# Fitting a nanobody to an ArsR-type helix-turn-helix protein

The site on this Tepidibacillus HTH arsR-type domain-containing protein posed a mixed chemical problem: a binder had to cover nonpolar leucine, methionine and isoleucine side chains while accommodating charged groups beside them. Every structure and effect reported here came from a model's prediction of the interface, not from measurement.

Target: MNEIEKQAEILKILGDKTRLTIFSLLKVRELCVCELTDLLDVSQPAISQHLRKLKLLNLVKERKVGQWVHYSIRKPNEDELLLKSIIDHLPDMTSMIMILDQGKSCNFSEAKK

Starting nanobody: QVQLVESGGGLVRPGGSLRLSCAASGSLSSFNAMGWYRQAPGKQRELVARILRKGSTYYADSVKGRFTISRDNAKNAVYLQMNSLKPEDTAVYYCNAVSIFDGGGQYWGQGTQVTVSS

The predicted pose of the binder on its target:
Amino acid sequence: MNEIEKQAEILKILGDKTRLTIFSLLKVRELCVCELTDLLDVSQPAISQHLRKLKLLNLVKERKVGQWVHYSIRKPNEDELLLKSIIDHLPDMTSMIMILDQGKSCNFSEAKK
Amino acid sequence: QVQLVESGGGLVRPGGSLRLSCAASGSLSSFNAMGWYRQAPGKQRELVARILRKGSTYYADSVKGRFTISRDNAKNAVYLQMNSLKPEDTAVYYCNAVSIFDGGGQYWGQGTQVTVSS
Repeated sequence: MNEIEKQAEILKILGDKTRLTIFSLLKVRELCVCELTDLLDVSQPAISQHLRKLKLLNLVKERKVGQWVHYSIRKPNEDELLLKSIIDHLPDMTSMIMILDQGKSCNFSEAKK
Repeated sequence: QVQLVESGGGLVRPGGSLRLSCAASGSLSSFNAMGWYRQAPGKQRELVARILRKGSTYYADSVKGRFTISRDNAKNAVYLQMNSLKPEDTAVYYCNAVSIFDGGGQYWGQGTQVTVSS
């Protein structure tokens, strides 16, 4: 367990423009892969791979709702000062999330009926 | 810097049609969403229609079936075909574009007047 190695890996994984954007969106609320795909014009497999990398570092958590998986930021503990600082300085994506909410007939809960 | 330029507004009789156009100037690669808002005198600006880069659309209930939004990603342009126009569609129509990679920035056009009157 090496603090330099932990911090370097967090910075390396969050140093990707698309992955940092995903992380910034998840700060606003939990999202599924389909919602991220709609916003980012990135393939669903690529979105899933970015989320897997975030999950492997325990930066996000999953919540299963039926057949859907929702992702959200894991709340850092008190001594994760670097991660807390990164989260506090992420750009505010609230207006982007509102585009999803205004445009939904969000089908993932209805389409599975 | 991005500028949105609107065209196609005007005066039309009830039941008529207009086509609004909006093009983004500049070399920005893409917008995640483009759309149209409108504002009638004394009212709040409301979302009329929006289209995402992949083609997903939203329409306000008051315009469903009458208005059609489309976009040309190569030209960074968005269009609103307005059919079966009613006096209550009278408003200033504003083009809107959103780029997530510019820190969630929104861009607005100057507005174009649409007047539906006999």

Numbering ran sequentially along each chain. Each round applied swaps to the parent sequence, the best design at that point.

## 1. A33V/K54R/G105L

Binder Ala33 in CDR1 touched target Ile99, Lys54 in CDR2 met target Thr37, Asp41 and the Val42 backbone, and Gly105 in CDR3 had no steady partner. The variant's predicted binding was stronger than the starting nanobody's, and it became the parent sequence.

Val33 kept its contact and Leu105 made no steady one. Arg54 hydrogen-bonded to the target's Thr37 backbone and formed a salt bridge with Asp41. That charge pairing plausibly helped, although CDR3 contacts also shifted.

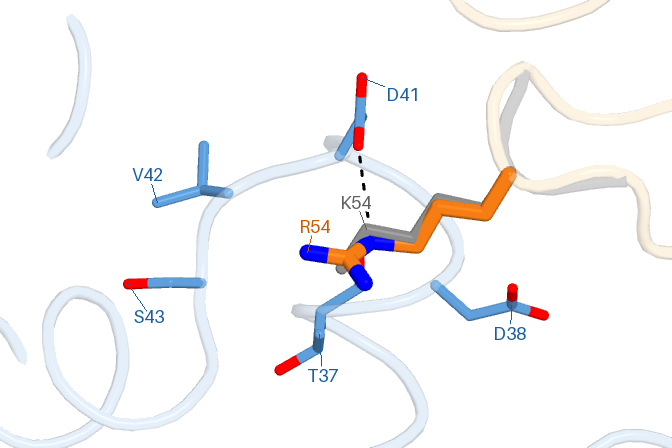
K54R near target Thr37 and Asp41, with the old side chain gray, the new one orange and target residues blue. Here and below, any dashes link polar atoms that lie close in one sampled model; the discussion ignores those that don't recur across predictions.

## 2. V98I/S99N/I100V

In CDR3, Val98 touched target Met96, Ser99 had no steady partner, and Ile100 lay against target Leu39, Leu40 and Met96. Following these swaps, the binder was predicted to bind more strongly, and all three were kept. These positions had the same partners as before, so the contacts did not explain the gain.

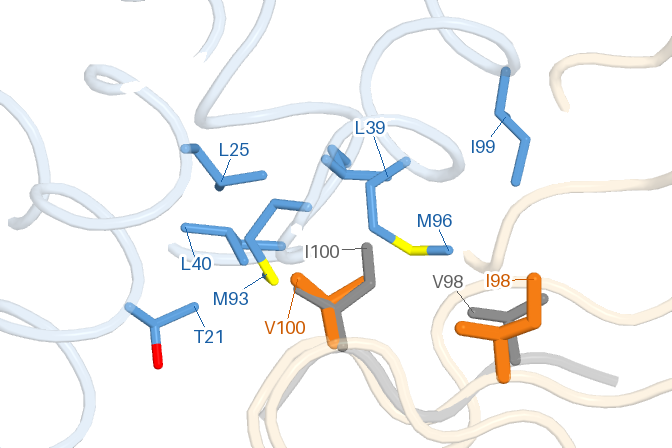
I100V and V98I near target Leu39, Leu40 and Met96.

## 3. Y58E/F101K/G104S

Binder Tyr58 in CDR2 touched target Gln102. In CDR3, Phe101 covered target Thr18, Thr21 and Leu40, and Gly104 grazed target Met93 and Met96. Modelling suggested much poorer binding, and the swaps were dropped.

The variant could not be placed reliably. Putting charges where aromatic rings had packed may have been costly, since charged groups resist losing their surrounding water.

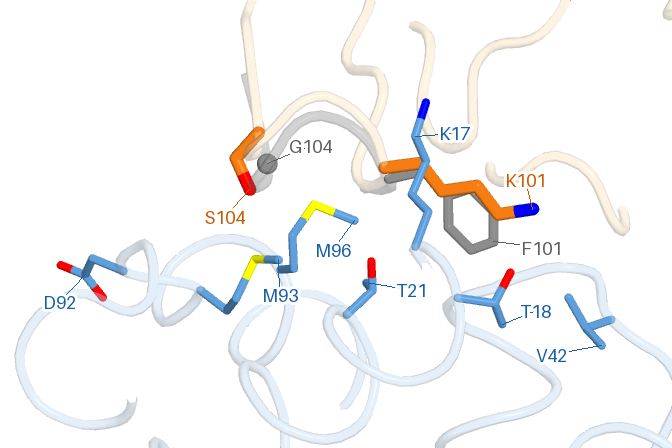
F101K and G104S near target Thr18, Thr21 and Met93.

## 4. L52K/Y58L/V100Y

Binder Leu52 in CDR2 touched target Asp38, Tyr58 met target Gln102, and Val100 sat against target Leu39, Leu40 and Met96. The computed verdict was strongly detrimental, and the parent sequence stood. No dependable complex emerged. Tyrosine may have been too bulky for a patch that had accepted valine and isoleucine.

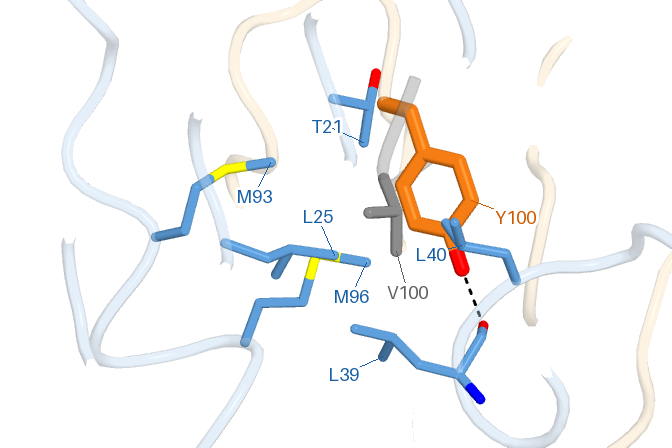
V100Y near target Leu39, Leu40 and Met96.

## 5. S56T/Y58T/Q106E

Binder Ser56 in CDR2 brushed target Asp38 and Ser105, Tyr58 touched target Gln102, and Gln106 in CDR3 grazed target Ser95. Predicted binding was stronger than that of the parent sequence, and the swaps were carried forward.

Thr56 hydrogen-bonded to target Asp38 and touched target Gly103, perhaps benefiting from having both a hydroxyl and a methyl group. Thr58 kept its partner, while Glu106 had no steady one.

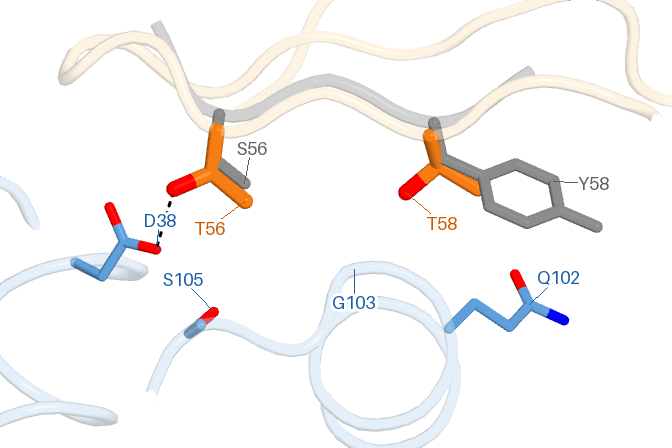
S56T and Y58T near target Asp38, Gln102 and Gly103.

## 6. R54Y/V100A/D102S

Binder Arg54 and Asp102 formed salt bridges with target Asp41 and Lys17, respectively, while Val100 covered the leucine and methionine patch. After these swaps, the binder was expected to bind far more weakly and was discarded. Its placement was uncertain, but removing two charge pairs and shrinking a nonpolar contact could each have contributed.

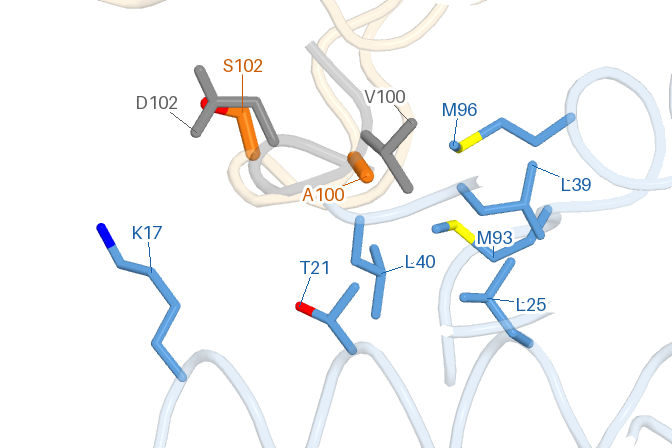
V100A and D102S near target Lys17, Leu40 and Met96.

## 7. T57A/F101L/G104N

Binder Thr57 in CDR2 grazed target Gly103, Phe101 covered target Thr18, Thr21 and Leu40, and Gly104 skimmed target Met93 and Met96. The prediction suggested much poorer binding, so nothing was kept.

Ala57 remained marginal and Asn104 touched target Met96. Leu101 missed target Thr18, and binder Arg54 lost its salt bridge. Leucine may have covered this surface less well than a flat ring.

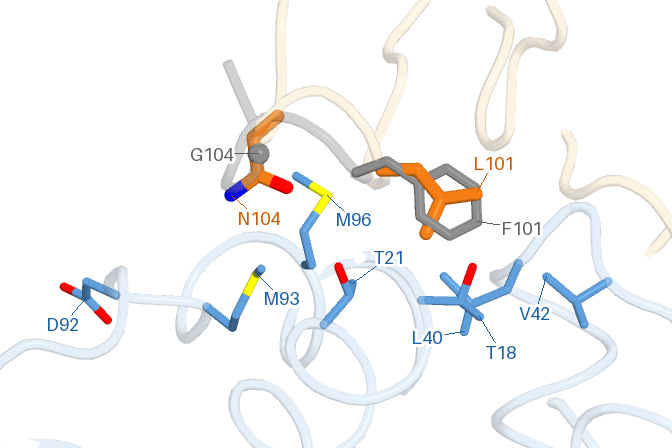
F101L and G104N near target Thr18, Leu40 and Met96.

## 8. I98M/G103Y

In CDR3, Ile98 touched target Met96, and Gly103 brushed target Pro91 and Met93. The model judged the pair highly detrimental, and it was dropped.

Met98 additionally reached target Ile99, and Tyr103 rested on target Pro91. However, binder Asn32, Val100 and Asp102 lost their respective links to target Leu40, Leu39 and Lys17, suggesting that the new packing displaced existing interactions.

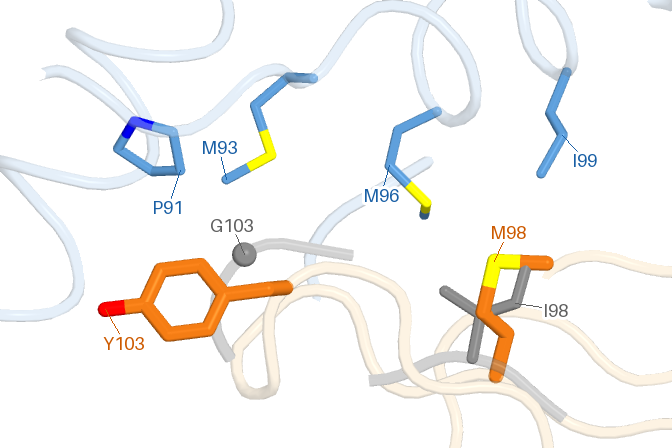
I98M and G103Y near target Pro91, Met96 and Ile99.

## 9. T58V/I98L/G104A

Binder Thr58 touched target Gln102, Ile98 met target Met96, and Gly104 grazed target Met93 and Met96. Predicted binding fell far below that of the parent sequence, which was retained. With no reliable placement, contacts could not explain why such modest swaps cost so much.

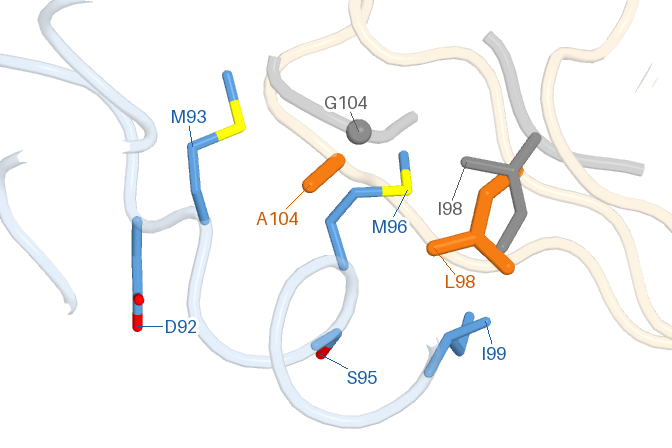
I98L and G104A near target Met93, Met96 and Ile99.

## 10. R54Q/F101L

Binder Arg54 engaged target Thr37 and Asp41, while Phe101 covered target Thr18, Thr21 and Leu40. Following the swaps, the binder was predicted to bind much more weakly and was set aside.

Gln54 touched only target Asp38, and Leu101 again missed target Thr18. The lost charge pair and reduced coverage were both plausible causes.

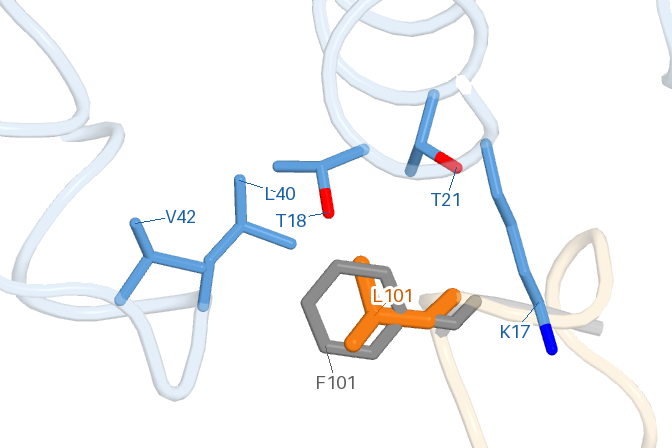
F101L near target Thr18, Thr21 and Leu40.

## 11. I98L/G103M/G104F

Binder Ile98 touched target Met96, while the two glycines skimmed the surface around target Met93. Modelling pointed to far poorer binding, and the parent sequence stayed.

Leu98 kept its partner, Met103 reached target Met93 and Met96, and Phe104 found no steady contact. Despite new hydrogen bonds elsewhere, binder Arg54 lost its hydrogen bond and salt bridge, possibly because a bulkier CDR3 shifted the nanobody.

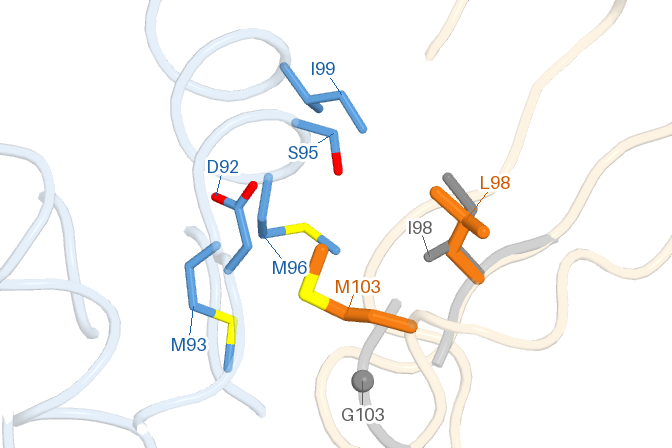
G103M and I98L near target Met93 and Met96, with the old binder laid onto the new pose.

## 12. R54I/G103S/G104T

Binder Arg54 bonded to target Thr37 and Asp41, and both glycines lay lightly against target Met93. The computed verdict was sharply unfavorable, and the swaps were rejected. No trustworthy arrangement emerged. Isoleucine could not supply a salt bridge, and replacing the glycines may have strained the loop.

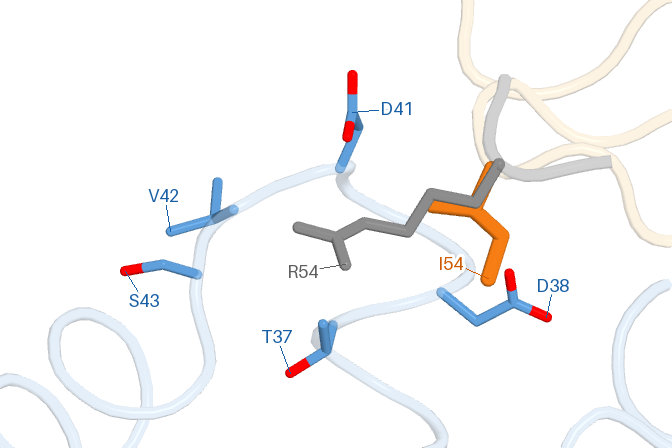
R54I near target Thr37 and Asp41, with the variant laid onto the earlier design's pose.

## 13. R54N/G103D/E106S

Binder Arg54 paired with target Asp41, Gly103 in CDR3 grazed target Pro91 and Met93, and Glu106 had no steady partner. The variant's modelled binding was far weaker than that of the parent sequence, and it was dropped. Its position was unresolved, but short, neutral asparagine was probably a poor substitute for arginine.

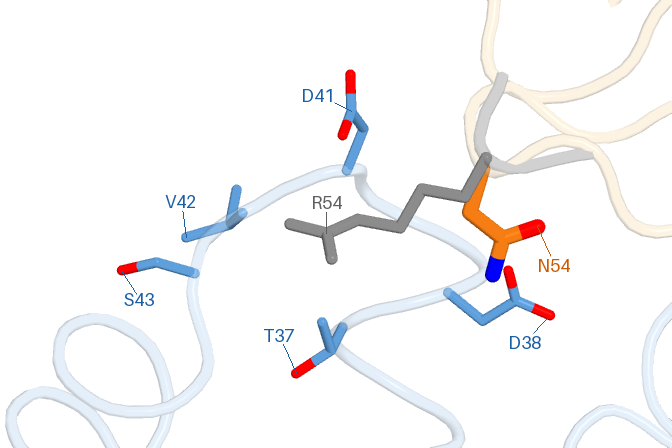
R54N near target Thr37 and Asp41, with the variant laid onto the earlier design's pose.

## 14. S30F/F31L

Neither Ser30 nor Phe31 in CDR1 had a steady target contact. After the swaps, the binder was expected to bind more strongly and became the parent sequence.

Phe30 lay against target Asp41, Leu31 remained unengaged, and binder Thr56 gained contact with target Lys104. A broader interface may have accounted for the improvement.

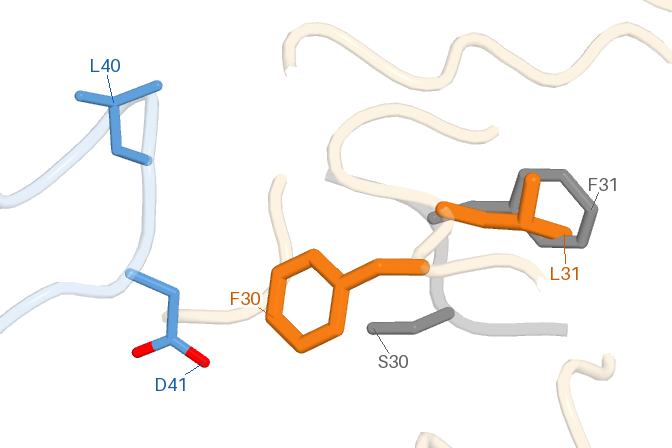
S30F and F31L near target Leu40 and Asp41.

## 15. I98R/F101Y/D102G

Binder Ile98 touched target Met96, Phe101 covered target Thr18, Thr21 and Leu40, and Asp102 paired with target Lys17. The prediction suggested much poorer binding, and the swaps were discarded.

Arg98 added contact with target Ile99, Tyr101 exchanged target Thr18 for Lys17, and Gly102 had no steady partner. Losing the salt bridges from binder positions 54 and 102 probably contributed.

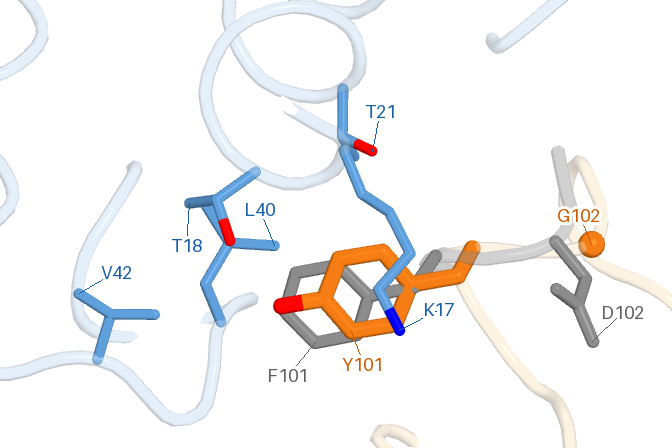
F101Y and D102G near target Lys17, Thr18 and Thr21.

## 16. V33T/R50S/G104L

Binder Val33 and Arg50 both touched target Ile99, with Arg50 in CDR2 also hydrogen-bonding to target Gln102. Binder Gly104 grazed target Met93 and Met96. The model rated the variant strongly detrimental, and it was not kept.

Thr33 moved to target Met96 and Leu104 met target Met93, while Ser50 only brushed target Ile99. New contacts apparently failed to compensate for arginine's lost packing and hydrogen bond.

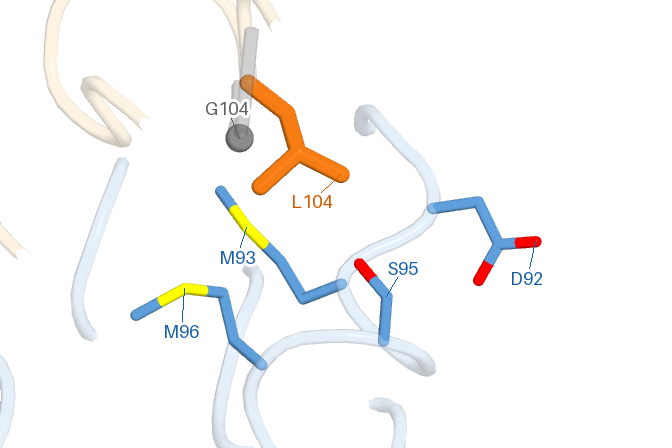
G104L near target Met93 and Met96.

## What the predictions favored

The best design came from round 14 and also carried the swaps of rounds 1, 2 and 5. Its interface was confidently modelled, and its predicted binding far exceeded that of the starting nanobody.

Final nanobody: QVQLVESGGGLVRPGGSLRLSCAASGSLSFLNVMGWYRQAPGKQRELVARILRRGTTTYADSVKGRFTISRDNAKNAVYLQMNSLKPEDTAVYYCNAINVFDGGLEYWGQGTQVTVSS

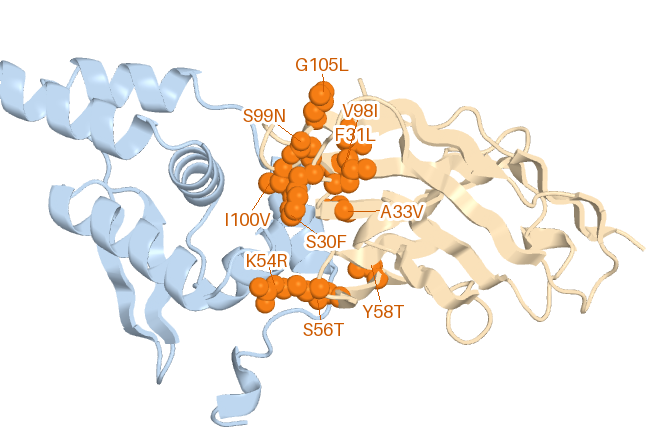
The final complex, with the target pale blue, the binder pale orange and side chains differing from the start as orange spheres.

Because swaps always came in groups, individual preferences remained inferences. On the nonpolar surface, the predictions favored compact branched side chains: binder Val33 on target Ile99, Ile98 on target Met96, and Val100 on target Leu39, Leu40 and Met96. Beside these, binder Phe101 spread its ring over target Thr18, Thr21 and Leu40.

Around that surface, they favored complementary charges, with binder Arg53 and Arg54 at target Asp41 and binder Asp102 at target Lys17. Binder Asn32, Arg50, Thr56 and Thr58 supplied hydrogen bonds, and Phe30 extended the packing.

The predictions argued against giving up those salt bridges, shortening Arg50, replacing Ile98 or Phe101, or making Val100 much larger or smaller. Every variant that replaced binder Gly103 or Gly104 also fared far worse, even when it added contacts, suggesting that this part of CDR3 was best left small and flexible.